The starting design is a 72-residue minibinder that lays two helices against a PX domain containing protein from Parabasalia.

Target: MSVEASVQNEIKEKQLAGCPSENKLSIVITGHRDDATTKATFYNFVATRIVNGVEKSSQTSYRYSQLLEFNEKLIYNYGAIRLLRVFPPKKFVGNRDGDFVVLRRDAIQEWATELCLDEEVCEDKDVLEFFKLTE

Starting design: SSLEGLSPAERRAVRRERRKEKRKILRPIERILDGLIFYIQKHFPGSEEADRIIYEAIAEYRAFRRAFLAQD

A model of the two together, with the target as the first chain:
């Protein structure tokens, strides 16, 4: 098991253990890719929902602007203090050029974890649909 | 608090109702905090210090909220 896969599994376990709902939710970033057509970074997610012991998983890929747009919808429903993702400016973390993508990916992962840990949000139909977990 | 004599399902239901009451308590506070965040963003656009303060306040509030809702 790679170091990256071990970290992803630890995040998944934290999310499932910390979710106060009977139905569990996990949303983990598994990687990112630069899309040649749009010239944007897309973040790859594996999401898992557990209902009555039955696990369903999905794979999705979204660019940063899609994640921001979706979170704006959630903010209308739940308020900014709970769900606003204010990504730290690159100046808060070293001056290395590649750090911005890592910082953004880490911030997106933290955002996804907050969705999983909130009793109301983890059951939200728009969240489940966005991560292709509806059925 | 006393959950003695309750089944696992009954304990979950009691905790769920307690969390609902706590969310009602938090709701007006969260509206004030939302207002402060939007006010700061509107009046200090592009300010790195304002962004840092908002980011730190959000992180602190979310940690508090999670602990508060988890109390029995």
């Amino acid at each position: 098991m790679s170091v990256e896969a071990s970290v992803q599994n630890e995040i998944k376990e934290k999310q499932l253990a910390g979710c106060p709902s009977e139905n569990k939710l996990s949303i983990v970033i598994t990687g990112h890719r630069d899309d040649a057509t749009t010239k944007a970074t897309f973040y790859n997610f594996v999401a898992t929902r557990i209902v009555n012991g039955v696990e369903k998983s999905s794979q999705t890929s979204y660019r940063y602007s899609q994640l921001l747009e979706f979170n704006e919808k959630l903010i209308y429903n739940y308020g900014a203090i709970r769900l606003l993702r204010v990504f730290p400016p690159k100046k808060f973390v070293g001056n290395r050029d590649g750090d911005f993508v890592v910082l953004r990916r880490d911030a997106i992962q933290e955002w996804a974890t907050e969705l999983c840990l909130d009793e109301e949000v983890c059951e939200d139909k728009d969240v489940l649909e966005f991560f292709k977990l509806t059925e | 608090s006393s959950l003695e004599g309750l089944s696992p399902a009954e304990r979950r239901a009691v905790r769920r109702e307690r969390r609902k009451e706590k969310r009602k308590i938090l709701r007006p506070i969260e509206r004030i905090l939302d207002g402060l965040i939007f006010y700061i963003q509107k009046h200090f656009p592009g300010s790195e210090e304002a962004d840092r303060i908002i980011y730190e306040a959000i992180a602190e509030y979310r940690a508090f909220r999670r602990a508060f809702l988890a109390q029995d």

The helices meet around the target's I81, which touches binder residues E30, L33 and I37 from the first helix and I58 and Y61 from the second. Beside them, the binder's D34 hydrogen-bonds to the target backbone at A80 and I81, while arginines from both helices reach the target's acidic E22, E114 and D118 to E120. All structures here are computed, and each mutation's effect is inferred from how the predicted interface scores, with nothing measured. Each candidate is built on and compared with the best design so far, the reference.

The first candidate, E30Y with D34E, is a far poorer predicted binder. In the reference, E30 rests against the target's I81 and R82, and D34 holds the adjacent backbone. The mutant cannot be placed reliably. A bulky ring might crowd the site, or the longer glutamate might overshoot its hydrogen bonds, but the effects cannot be separated.

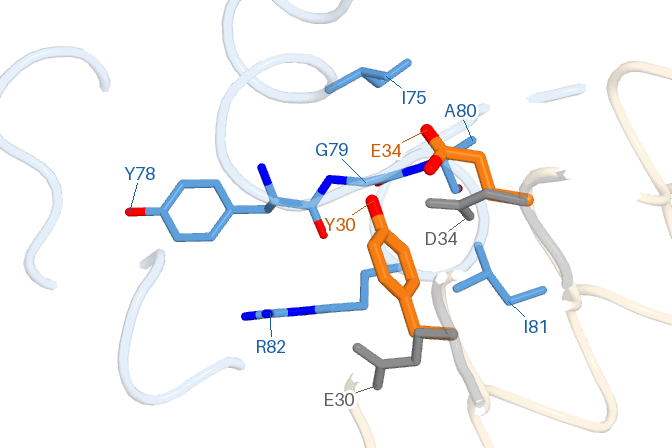
E30Y and D34E are laid onto the earlier pose near target G79 to R82, with old side chains gray, new ones orange and target residues blue. Here and below, any dashes link polar atoms that lie close in one sampled model; only those that persist from model to model count as bonds in the text.

R16E, in the first helix, leaves predicted binding essentially unchanged. The salt bridge to the target's E22 disappears and the glutamate finds no lasting partner, so this bridge seems dispensable. The reference keeps its arginine.

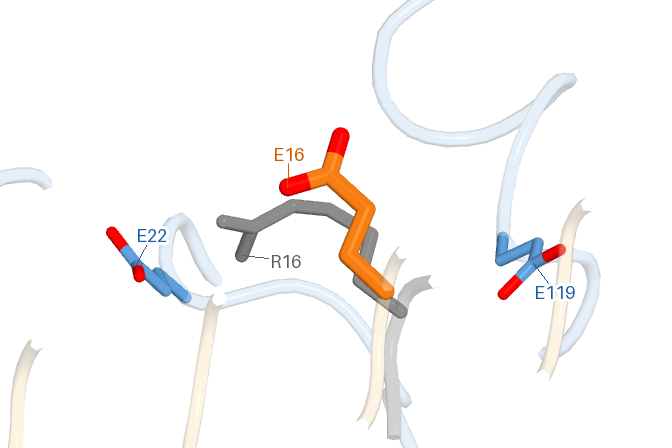
R16E is shown with target E22 and E119.

Together, R23V and F38R are predicted to weaken binding. On the first helix, R23 pairs with the target's E119 and E120, and F38 lies against its A80. The candidate has no dependable pose, and either the lost charge pairing or the lost aromatic packing could be responsible.

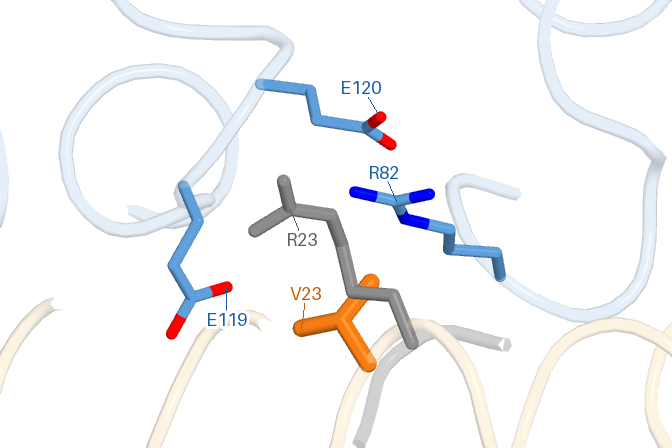
R23V is shown with target R82, E119 and E120.

With L33R, predicted affinity is much lower. The leucine belongs to the nonpolar cluster around the target's I81, where a charged side chain would probably be costly to bury. The modelled complex is too uncertain to say where the arginine goes.

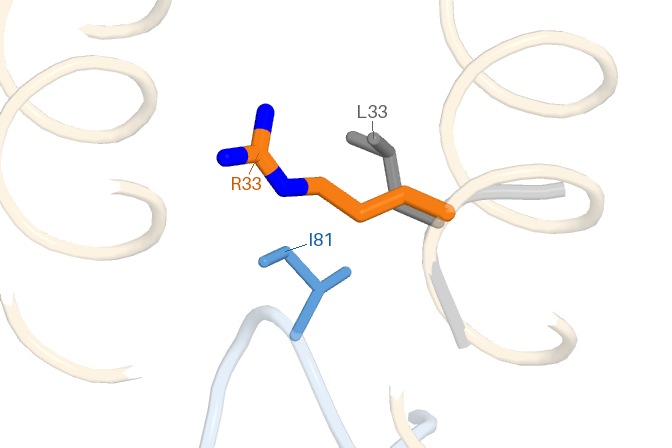
L33R is laid onto the earlier pose beside target I81.

R65E, in the second helix, is far inferior by the score. The arginine lies against the target's R82, despite their like charges, and forms a salt bridge with its D118. No reliable placement emerges for the mutant, but a glutamate would presumably turn that bridge into repulsion.

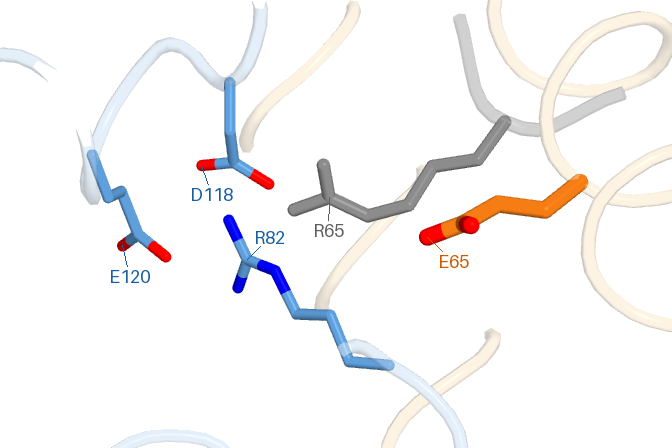
R65E is shown with target R82, D118 and E120.

D34S improves predicted binding and becomes the reference. Serine preserves both the packing against the target's G79 and A80 and the backbone hydrogen bonds. Elsewhere, the binder's E30 gains a salt bridge to target R82, and its I37 and F38 pick up target A80 and I75 respectively, while its R62 loses a backbone hydrogen bond to target L84. The benefit may come from this resettling more than from serine itself.

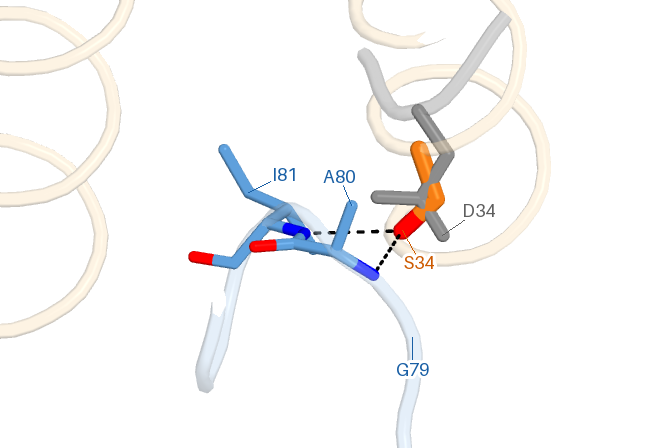
D34S is shown with target G79, A80 and I81.

Y55E with I58G gives a better predicted binder, and both mutations are carried forward. In the reference, these second-helix residues lean on the target, Y55 on R85 and I58 on I81 and L84. Afterwards E55 only grazes R85, and G58 hardly reaches I81. The binder's L69 gains contact with target E119, and its F38 leaves target I75. Thinner packing does not readily explain an improvement. An acid near R85 may help, or the smaller residues may let the helix settle differently, but neither mutation can be credited alone.

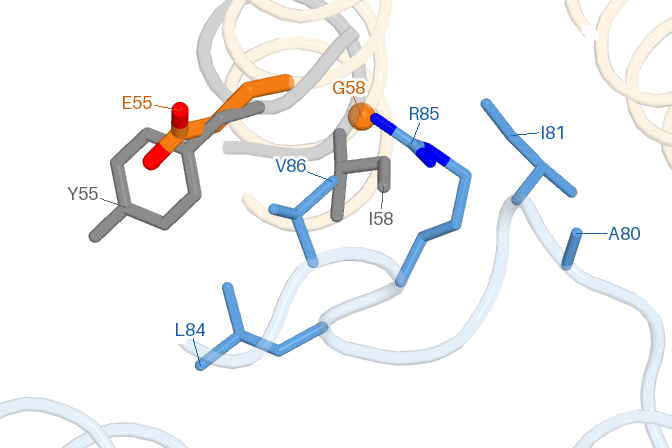
Y55E and I58G are shown with target I81, L84, R85 and V86.

R12K makes no appreciable difference to predicted affinity and is not kept. Lysine maintains this first-helix position's salt bridge to the target's E22 and adds some packing against it, so either positive side chain appears to serve.

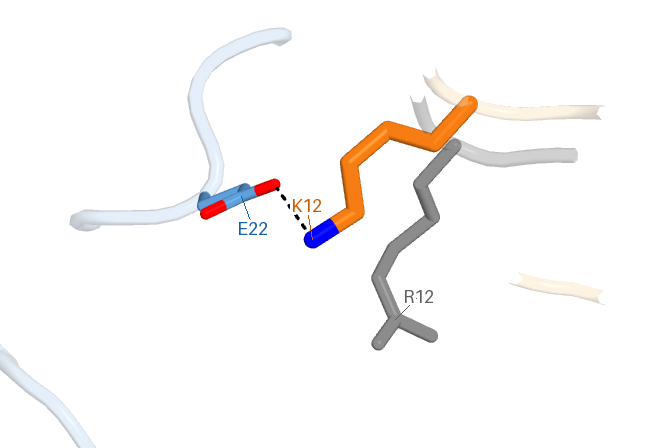
R12K is shown with target E22.

S34N scores about level with the reference, so serine stays. Asparagine makes the same hydrogen bonds to the target backbone, still touches its G79 and adds contact with its I81. The position seems to accept several compact polar groups.

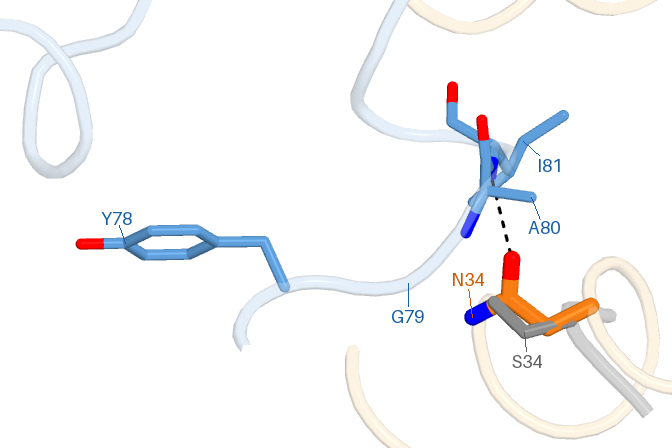
S34N is shown with target Y78 to I81.

Combining A57Y and R65Y greatly reduces predicted binding. On the second helix, A57 only brushes the target's I81, whereas R65 by now pairs with its D118, E119 and E120. The candidate has no trustworthy pose. Losing those bridges is a plausible cause, consistent with R65E, although a large ring at position 57 could also interfere.

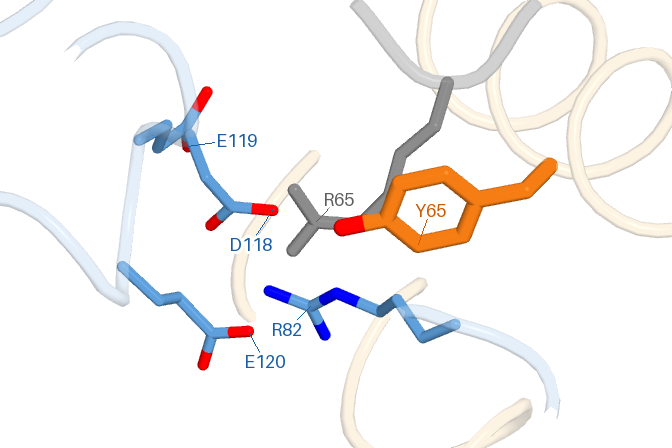
R65Y is shown with target R82 and D118 to E120.

The candidate carrying R16P and R23I is a much poorer predicted binder. P16 has no steady contact, and the binder's R12 also lets go of the target's E22. I23 touches target E119 but cannot reproduce the arginine's salt bridges to E119 and E120. Proline may distort the first helix too, so this pair does not assign the blame.

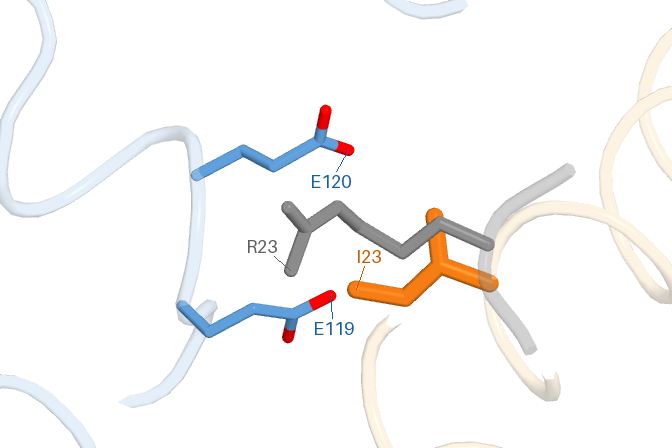
R23I is shown with target E119 and E120.

L33F lowers predicted affinity. Phenylalanine sits against the target's I81 just as leucine does, so the contacts do not explain the loss. Taken with L33R, it suggests that shape matters here as well as nonpolar character.

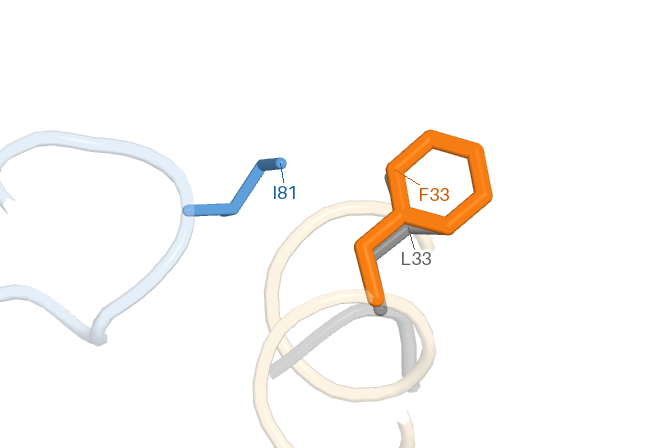
L33F is shown with target I81.

R62M is predicted to weaken binding sharply. This second-helix arginine lies against the target's R82 and E114 and forms a salt bridge with the latter. The mutant's placement is uncertain, but methionine offers a long, flexible chain without the charge, which points to the arginine's polar tip as the important part.

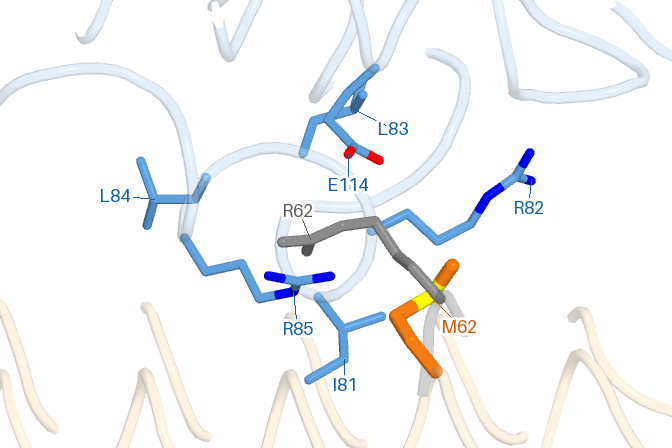
R62M is shown with target I81 to R85 and E114.

S34D is superior by the score, so the starting aspartate returns in a new reference that retains E55 and G58. It keeps the backbone hydrogen bonds and adds packing on the target's A80, although the binder's E30 loses its bridge to target R82. Since the opposite exchange was favored earlier, the preference at position 34 apparently depends on the intervening changes in the second helix.

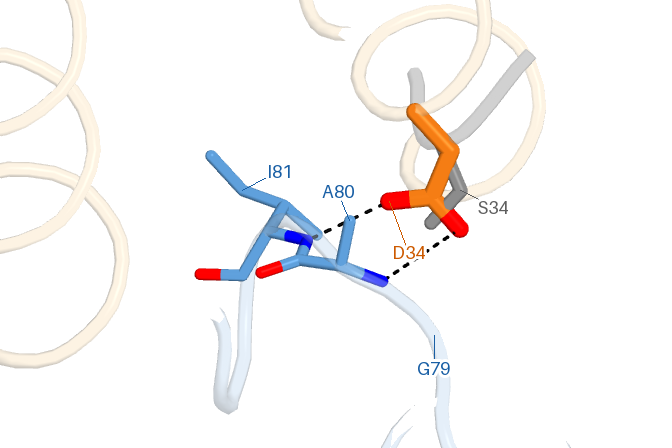
S34D is shown with target G79, A80 and I81.

With E48Y, predicted binding is much the same, and the reference stands. A salt bridge from the second helix to the target's K91 gives way to a glancing tyrosine contact, suggesting that this pairing contributes little.

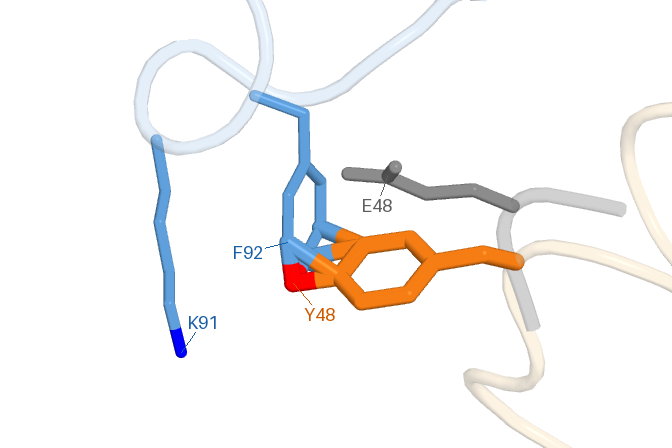
E48Y is shown with target K91 and F92.

R23I on its own makes predicted affinity far lower. Isoleucine again touches the target's E119 without the salt bridges to E119 and E120. The binder's R27 picks up E120, evidently without compensating, and its E55 loses packing and a backbone hydrogen bond at target V86. Removing R23 is therefore costly even without a proline at position 16, probably because this acidic patch needs a well-placed positive charge.

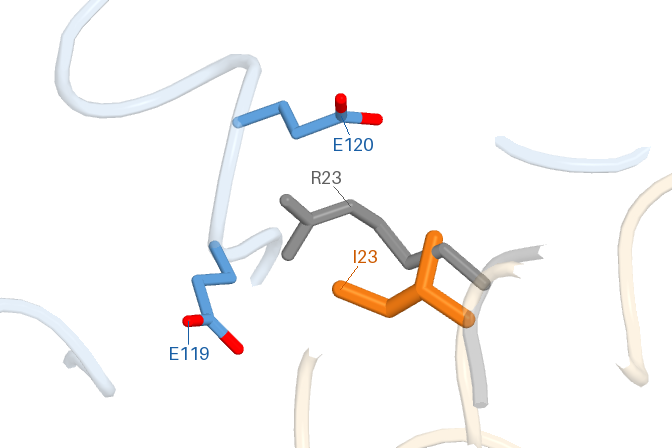
R23I is shown beside target E119 and E120.

I37V yields a far poorer predicted binder. From the first helix, isoleucine presses on the target's A80 and I81, whereas valine only skims them and L84. The binder's D34 and E55 also lose packing on target A80 and R85 respectively. Valine is just one carbon smaller, so the fit here appears to be very close.

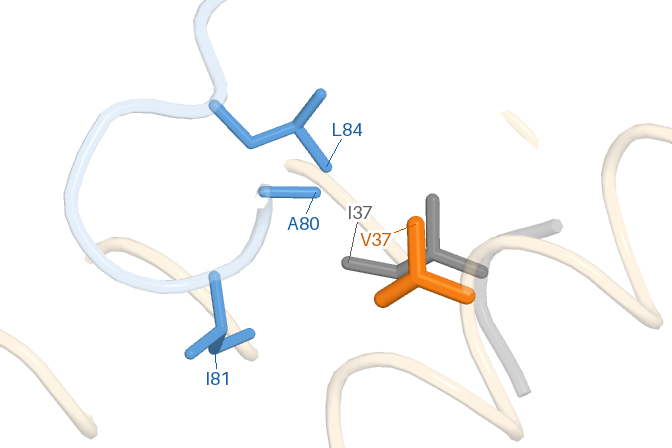
I37V is shown with target A80, I81 and L84.

R23H paired with E30D strongly reduces predicted binding. The original residues engage the target's E119 and E120 and its I81 and R82 respectively, and the mutant cannot be positioned with confidence. Histidine is shorter than arginine and mostly neutral, which fits the other losses at position 23, but the shortened acid at position 30 may contribute.

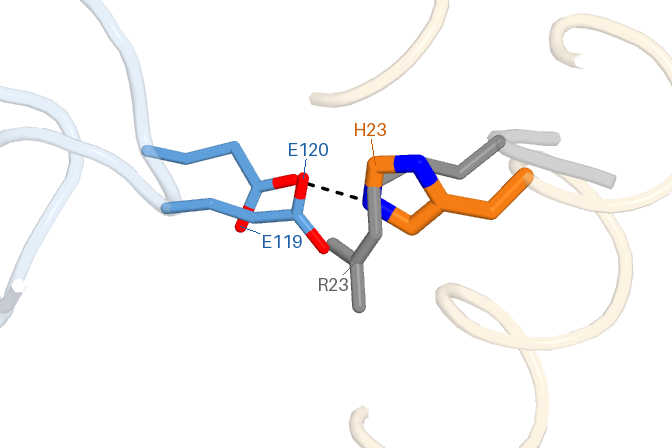
R23H is shown with target E119 and E120.

The best design overall differs from the start only by Y55E and I58G. It is a far better predicted binder, with a confidently modelled interface in which E55 now forms a salt bridge with the target's R85 and a hydrogen bond to its V86 backbone.

Final design: SSLEGLSPAERRAVRRERRKEKRKILRPIERILDGLIFYIQKHFPGSEEADRIIEEAGAEYRAFRRAFLAQD

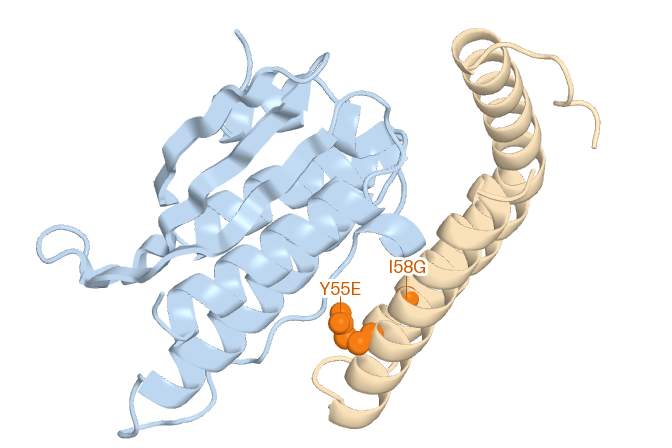
The final complex is shown with the target pale blue, the binder pale orange and the changes from the start, Y55E and I58G, as orange spheres.

The predictions favor a binder that fits closely around the target's A80 and I81, with leucine at binder position 33, isoleucine at 37 and a compact hydrogen-bonding residue at 34, preferably aspartate in the final context. They favor arginines at binder positions 23, 62 and 65, facing the target's E114 and D118 to E120, and glutamate at 55 together with glycine at 58. The bridges to target E22 and K91 look more forgiving, since single substitutions at binder positions 12, 16 and 48 change little. The things to avoid are charge or aromatic bulk at 33, a shorter side chain at 37, and neutral or acidic replacements for the arginines at 23, 62 and 65.